We start with a nanobody of 123 residues, sitting against a chemotaxis phosphatase CheX-like domain-containing protein from Thermodesulfobacteriota. All three of its binding loops, the CDRs, touch this target. Every structure and every effect on binding described here comes from computation, with no experiment behind it.

Here is the target: MQASSISDYIKKAVEEVIGTYLAKTPVLKDTKVKRENTELKDISVIIGLASEKLEGVFIVSYDKRIIFDFMKNVLGENVEEINKDVIDAGGELTNQICGVFRREFEKTGITLQASTPSIVTGKDHKIEIPSKIPRMVFLYQIDGNKDLMIEFGLVKK

And here is the starting nanobody: EVQLVESGGGLVQPGRSLTLSCAASGFTDNFYEMGWYRQAPGKQRELVAAIAGSRIDYADSVKGRFTISRDNAKNSIYLQMNSLRPEDTALYYCAIKDIVRAISNGSGEPDYWGQGTQVTVSS

Co-folded model of the target and the binder:
């Protein structure tokens, strides 16, 4: 139920959301635990997680082409560069993934509140997570070459 | 100090029932999964059933025959084992996994184990 269940909840969230909005099946390529900064993709979205006794973080980092595909499929918009609409769309897609994950995670008896997303872009952008929260990291690929990386960490206050 | 005390094991005939109990103590929060594992001679220890919040998982080999339940007030879990078969013969362990620590470690292994209670199903 613990680490393997977390993998199941992440898998459910990614498969459901990517299947719904992109009609594609993401493939898990790697799983690990890390405390340091991760190697980020083009667009990273950070959602804070909290309860009375817990704090955590949910991060999704995307190959930008994933967001372009989302905008084409859902909004009918063709984009070729990161702009405000792409950033907003990245936030929306991440809210969907995090929402499904939180729904599945609640089965453990733990309810987490989620913040509004914070979005970071730019070449070689980095995310510094206070308190060095250890994170489970899941690397997915879509279409064999579009990376989608998810990080989830949780600690007791 | 976390302590787990199993009881209820014994020798039974095929087709009969047993109830295992596990009382846990020494916890300071309730962010944990409790479960039953078993180890038959010459085999690796395997999950039988686990419970955390509303989530219950069973091994395929026991679905429909075994039922796990939890009494939060007594911090105890139970395993109702019906329609017992010789292949259910094993040492049954109660175990606890700290959910937050499991995320931090990336570990699937329980953090605390009981001493085990023997179940033998034989004619």
């Amino acid at each position: 139920m613990q680490a393997s269940s977390i993998s199941d909840y992440i898998k459910k969230a990614v498969e459901e959301v990517i299947g719904t909005y992109l009609a594609k099946t993401p493939v898990l390529k790697d799983t690990k635990v890390k405390r340091e900064n991760t190697e980020l993709k083009d667009i990273s979205v950070i959602i804070g997680l909290a309860s009375e006794k817990l704090e955590g973080v949910f991060i999704v980092s995307y190959d930008k082409r994933i967001i372009f595909d989302f905008m084409k499929n859902v909004l009918g918009e063709n984009v070729e560069e990161i702009n405000k609409d792409v950033i907003d769309a990245g936030g929306e897609l991440t809210n969907q993934i995090c929402g499904v994950f939180r729904r599945e995670f609640e089965k453990t008896g733990i309810t987490l509140q989620a913040s509004t997303p914070s979005i970071v872009t730019g070449k070689d952008h980095k995310i510094e997570i206070p308190s060095k929260i250890p994170r489970m990291v899941f690397l997915y690929q879509i279409d064999g070459n579009k990376d989608l990386m998810i990080e989830f960490g949780l600690v007791k206050k | 100090e976390v302590q787990l005390v199993e009881s209820g094991g014994g020798l039974v005939q095929p087709g009969r029932s047993l109830t295992l109990s596990c009382a846990a103590s020494g916890f300071t929060d309730n962010f944990y999964e409790m479960g039953w594992y078993r180890q038959a001679p010459g085999k690796q220890r395997e999950l039988v059933a686990a419970i955390a919040g509303s989530r219950i998982d069973y091994a395929d080999s026991v679905k429909g025959r075994f039922t796990i339940s939890r009494d939060n007030a007594k911090n105890s879990i139970y395993l109702q084992m019906n329609s017992l078969r010789p292949e259910d013969t094993a040492l049954y362990y109660c175990a606890i996994k700290d959910i937050v620590r499991a995320i931090s470690n990336g570990s699937g292994e329980p953090d605390y184990w009981g001493q085990g209670t023997q179940v033998t199903v034989s004619s």

We number each chain sequentially, without an antibody numbering scheme. From CDR3, Val100 lies along a target strand, and Ile103 reaches a cluster of hydrophobic side chains. CDR2 makes backbone hydrogen bonds to the target's Lys107, while the binder's Asp29 and Asp98 both form salt bridges with the target's Lys156. We compare each variant with the best design so far, which we call the reference.

Let's begin in CDR1 with F31L. Phe31 rests against the target's Lys53, Leu54 and Ile110. The F31L mutant is predicted to bind less avidly than the reference. Its placement is too uncertain to assign contacts, but leucine may cover this patch less well than a broad, flat ring does.

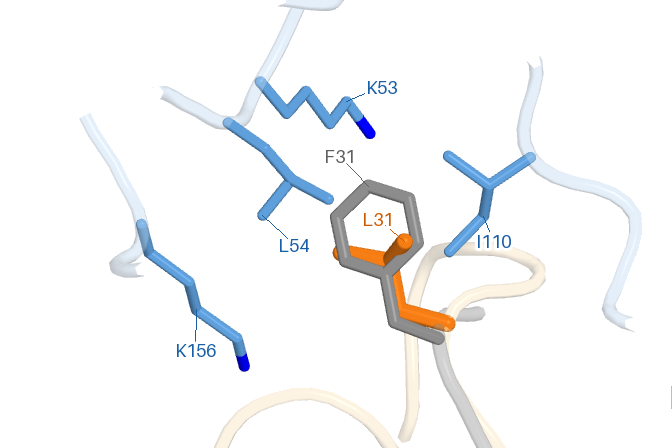
F31L near target Lys53, Leu54 and Ile110, with the old side chain in gray, the new one in orange and target residues in blue. The close-ups each come from a single predicted structure, whose polar contacts are dashed; only those that persist from model to model count as bonds in the text.

F31Y adds a hydroxyl to the ring that touches this same patch. The variant's modelled grip is about as tight as before. Tyrosine meets the same target residues, so the ring seems to do the work, with little help from the hydroxyl. We keep Phe31.

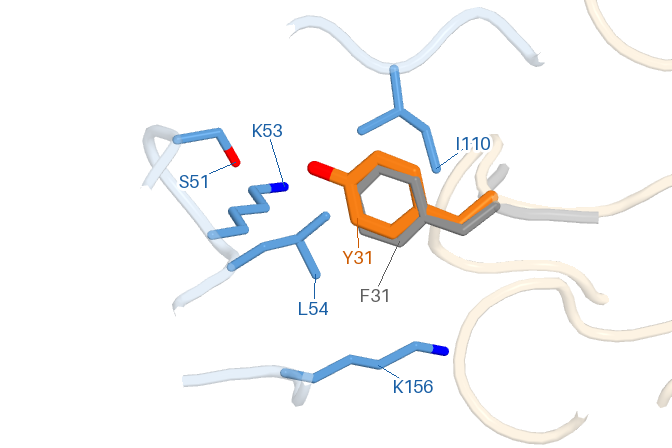
F31Y beside target Ser51, Lys53, Leu54 and Ile110.

Now to CDR3 and I99S, where Ile99 leans on the target's Ile110. Predicted affinity falls sharply relative to the reference. We get no dependable picture of the complex, though a small, polar serine would plausibly give up hydrophobic contact.

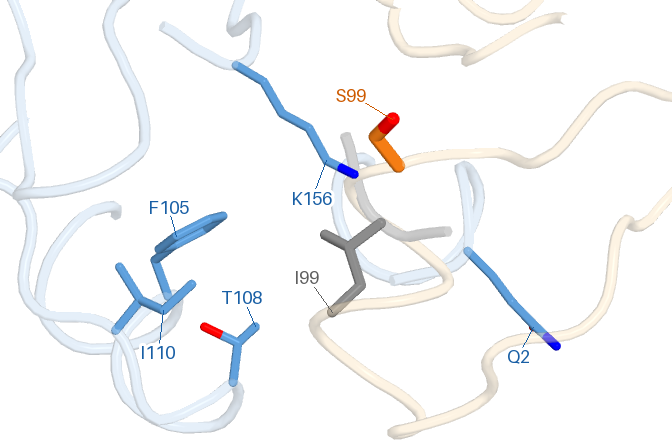
I99S with target Phe105, Thr108 and Ile110.

What about I99L, which offers the target's Ile110 an isomer of the original side chain? This mutant is expected to bind far less avidly than the reference, and it cannot be placed reliably. Taken with serine, that suggests the position needs isoleucine's shape, branched close to the backbone, as well as its greasiness.

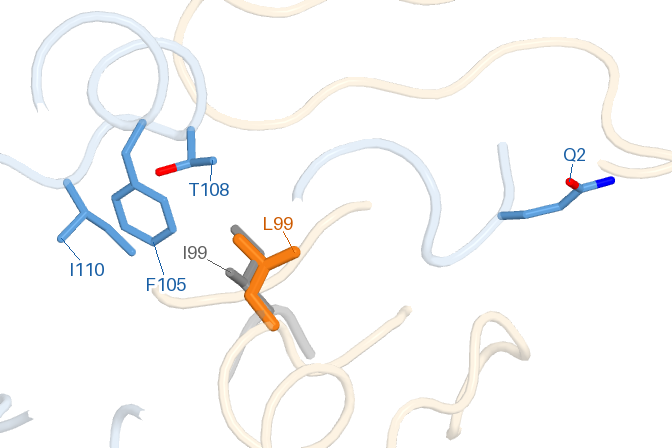
I99L with target Gln2, Phe105, Thr108 and Ile110.

Further along CDR3 comes S104I. Ser104 touches Pro134, in a target loop. The variant's computed grip is much looser than before. Its new contacts are unresolved, but there may be too little room here for a bulky, branched residue.

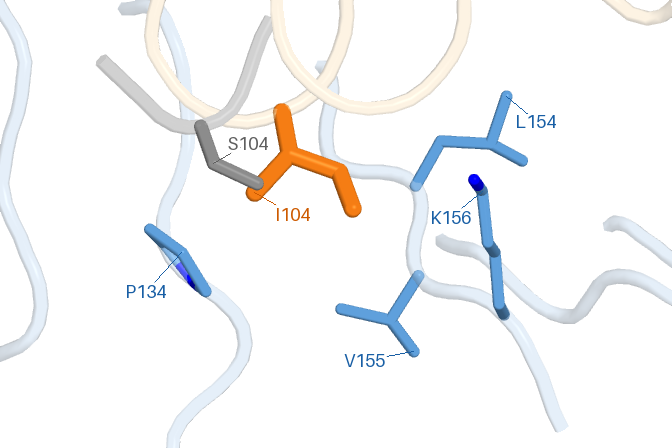
S104I, laid onto the earlier design's pose, near target Pro134, Leu154 and Val155.

Next door, I103F changes the residue that nestles among the target's Ile6 and Phe105, from helices, and Met136, Phe152 and Leu154, from strands. Predicted affinity drops steeply against the reference. No trustworthy arrangement emerges, and one reading is that a rigid ring cannot fit where isoleucine does.

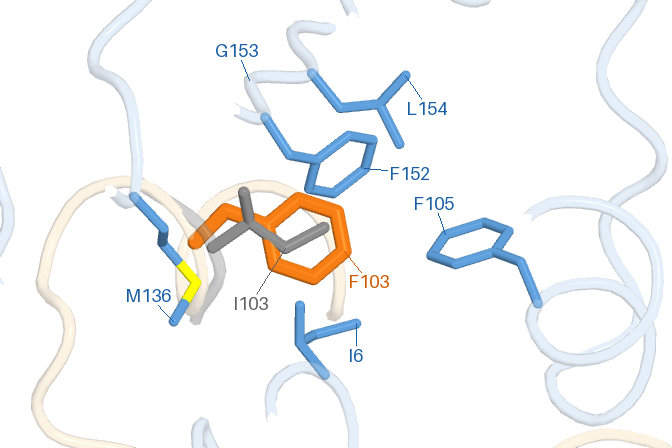
I103F among target Ile6, Phe105, Met136, Phe152 and Leu154.

I103Y presents that same hydrophobic cluster with a ring bearing a hydroxyl. The prediction is that this mutant binds far less avidly than the reference. Where it would sit is unclear. Tyrosine probably shares phenylalanine's trouble with shape, and burying a polar group could add to the cost.

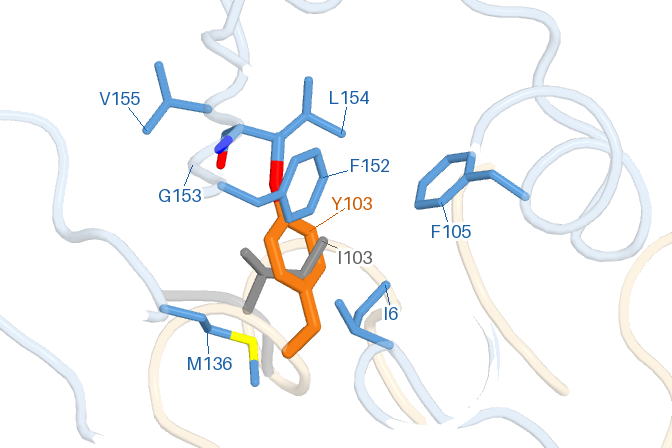
I103Y among target Ile6, Phe105, Met136, Phe152 and Leu154.

We turn to CDR2 for R55W. Arg55 hydrogen-bonds to the target's Tyr9 and lies against Lys107, to which it also bonds backbone to backbone. The variant's predicted grip is looser than before. We cannot say what tryptophan touches, but its stiff rings may be unable to follow the path of a flexible, positively charged chain.

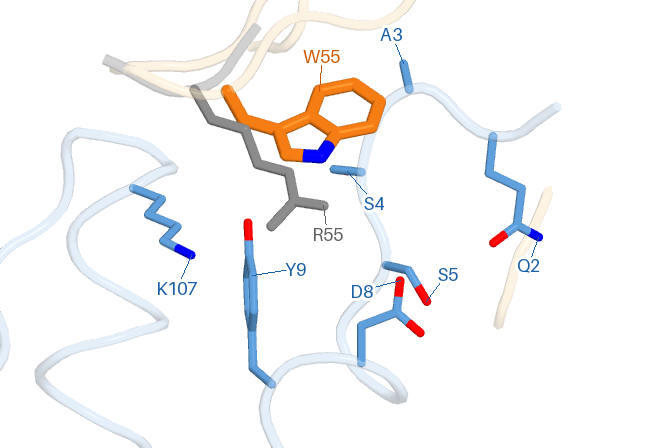
R55W near target Ala3, Asp8, Tyr9 and Lys107.

Back in CDR3, G108Q puts a side chain on a glycine that has no consistent contact with the target. Computed affinity rises relative to the reference. The new glutamine only grazes the target's Gln2. Elsewhere, though, the binder's Glu33 and Arg55 gain contact with target Ala3, and Glu33 hydrogen-bonds to the backbone of target Ser4. The benefit may therefore be indirect, through better seating of the target's N-terminal tail. This variant becomes the reference.

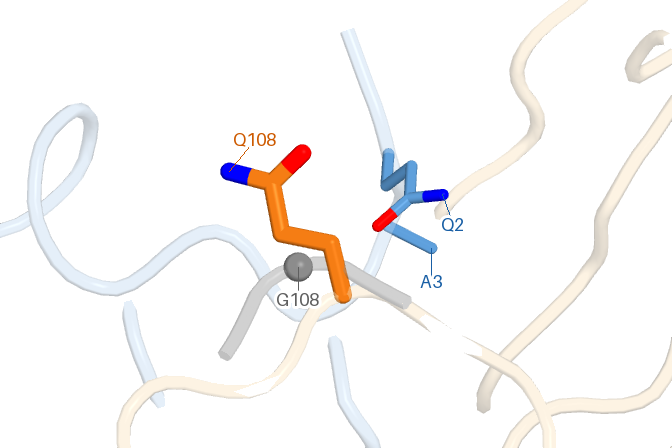
G108Q beside target Gln2 and Ala3.

On that background, F31R replaces the ring lying against the target's Lys53, Leu54 and Ile110. This mutant is expected to bind much less avidly than the reference. Its binding geometry is uncertain, but losing the aromatic face and bringing a positive charge near Lys53 could both hurt.

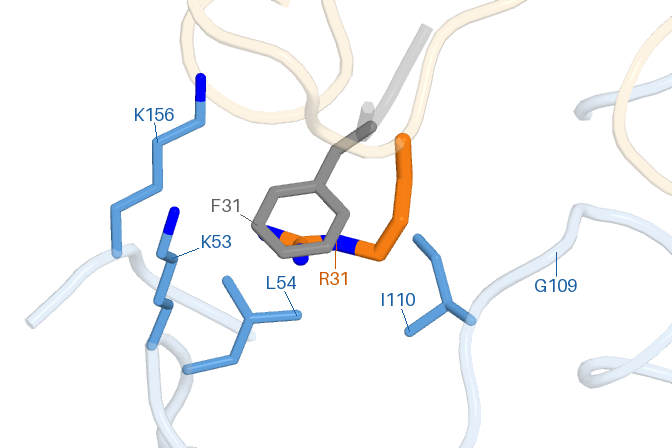
F31R, laid onto the earlier design's pose, near target Lys53, Leu54 and Ile110.

At the base of CDR3 we have K97L, where Lys97 hydrogen-bonds to the target's Gln2. The variant's modelled grip is tighter than before. Yet leucine merely brushes Gln2, and the target's Ala3 loses both its contact with binder Glu33 and a hydrogen bond from its backbone to binder Asp57. These contacts don't explain the gain. The reference now carries K97L/G108Q.

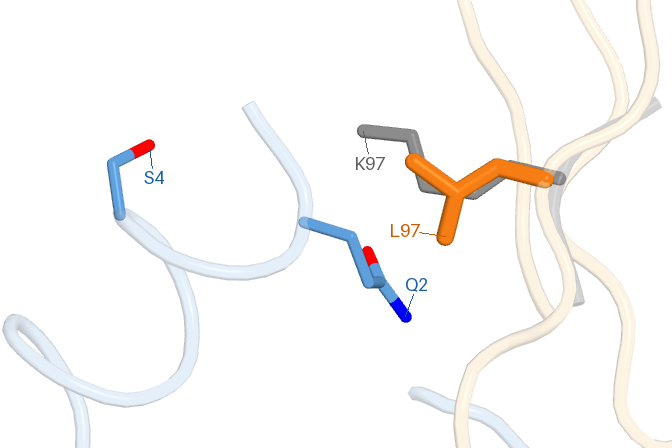
K97L beside target Gln2 and Ser4.

S104I now returns on this new background, again replacing the serine next to the target's Pro134. Predicted affinity falls far below the reference. Once more the complex is poorly defined, and seeing this on two backgrounds suggests a local problem with accommodating isoleucine.

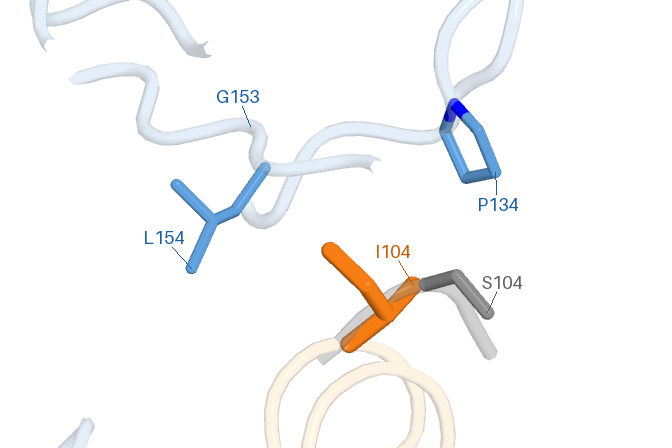
S104I near target Pro134, Gly153 and Leu154.

Consider R55M. In the current reference, Arg55 rests on the target's Lys107 and shares a backbone hydrogen bond with it. The mutant is predicted to bind far less avidly. There are no reliable contacts to inspect, but methionine is flexible and neutral, so flexibility alone seems insufficient. Like tryptophan, it removes the positive charge.

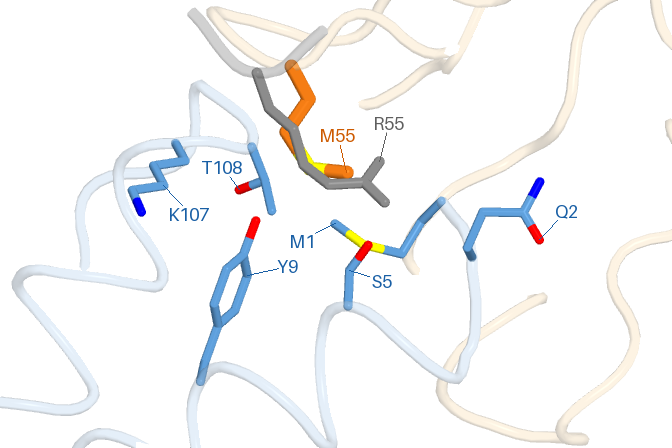
R55M near target Tyr9, Lys107 and Thr108.

R55K exchanges that same arginine, on the target's Lys107, for lysine. The variant's computed grip is tighter than before. Lys55 keeps the backbone bond and fits against the target's Ala3, Tyr9, Lys107 and Thr108. The binder's Glu33 gains a hydrogen bond to the backbone of Ala3 and contact with Ser4, while its Asp57 now touches Ala3. Lysine perhaps supplies the charge in a slimmer form that lets the target's tail settle closer. Our reference becomes R55K/K97L/G108Q.

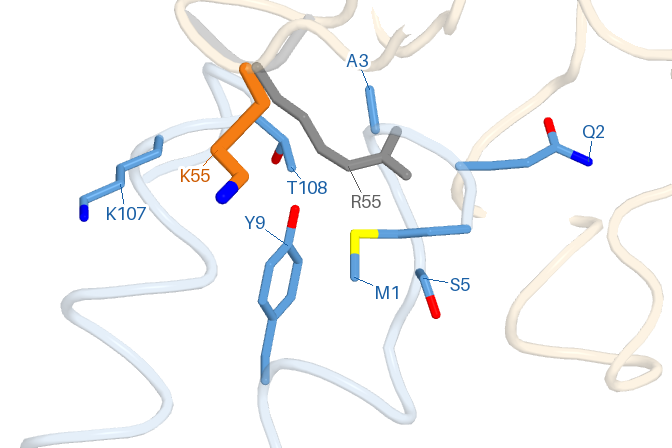
R55K with target Ala3, Tyr9, Lys107 and Thr108.

I103L moves just one methyl branch on the side chain surrounded by the target's Ile6, Phe105, Met136, Phe152 and Leu154. Modelled affinity falls a long way relative to the reference, and the nanobody finds no convincing position. Since leucine matches isoleucine in size, exact shape is the likeliest thread linking this result to the two aromatic mutations.

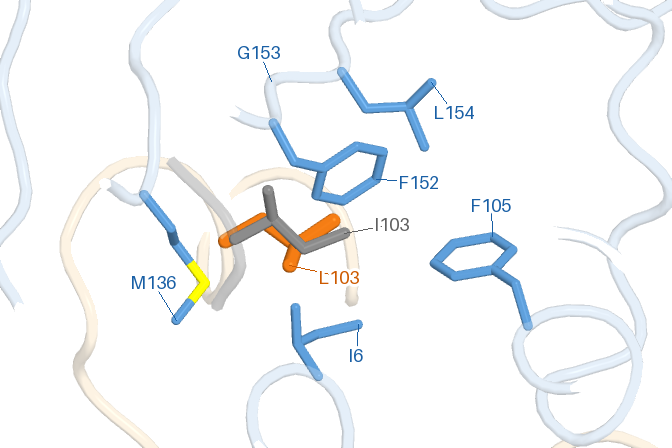
I103L among target Ile6, Phe105, Met136, Phe152 and Leu154.

In CDR2, A52N puts a larger, polar residue where Ala52 meets Thr108 of a target helix. This mutant is expected to bind much less avidly than the reference. The nanobody docks differently, with Asn52 against the target's Val155 and Lys156 and hydrogen-bonded to the latter's backbone. Asparagine may not fit the original spot, and a new hydrogen bond in another orientation need not repay what is lost. Ala52 stays.

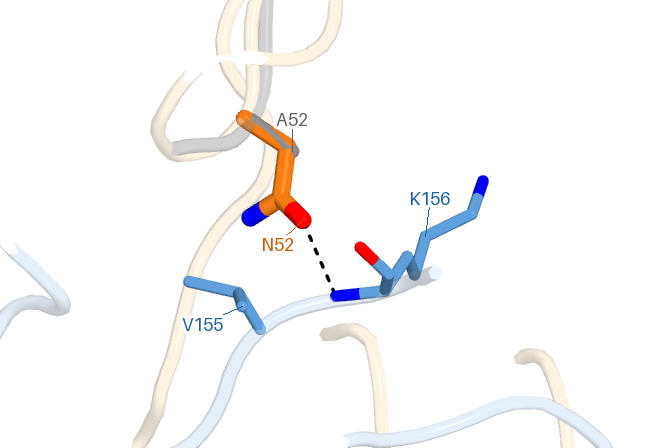
A52N near target Val155 and Lys156, with the old binder laid onto the new pose.

That leaves R55K/K97L/G108Q as the best design overall. It is predicted to bind far better than the start, and its modelled interface carries moderate confidence.

Here is its sequence: EVQLVESGGGLVQPGRSLTLSCAASGFTDNFYEMGWYRQAPGKQRELVAAIAGSKIDYADSVKGRFTISRDNAKNSIYLQMNSLRPEDTALYYCAILDIVRAISNGSQEPDYWGQGTQVTVSS

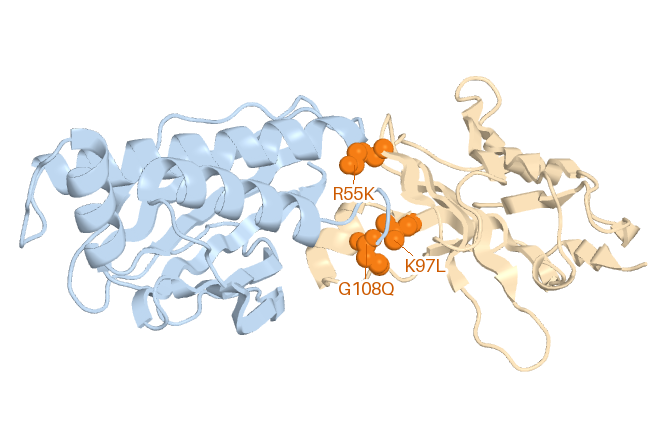
The whole final complex, with the target in pale blue, the binder in pale orange and the R55K/K97L/G108Q side chains as orange spheres.

So what does this target want from a binder? The predictions favor a precisely shaped hydrophobic core in CDR3, with Ile103 in the cluster between the target's helices and strands, and Ile99 against its Phe105 and Ile110. Around that core they favor phenylalanine or tyrosine at binder position 31, small residues at 52 and 104, and a positive charge at 55, preferably lysine. The salt bridges from Asp29 and Asp98 and the strand contact from Val100 persist, although no mutation tests them.

Near the target's N-terminal tail, the predictions favor Leu97 and Gln108, with the binder's Glu33 and Asp57 and framework Tyr37 and Leu47 also holding that segment. They argue against leucine or arginine at 31, serine at 99, rings at 103, added bulk at 52 or 104, and neutral replacements at 55. And at both 99 and 103, even the swap from isoleucine to leucine is one to avoid.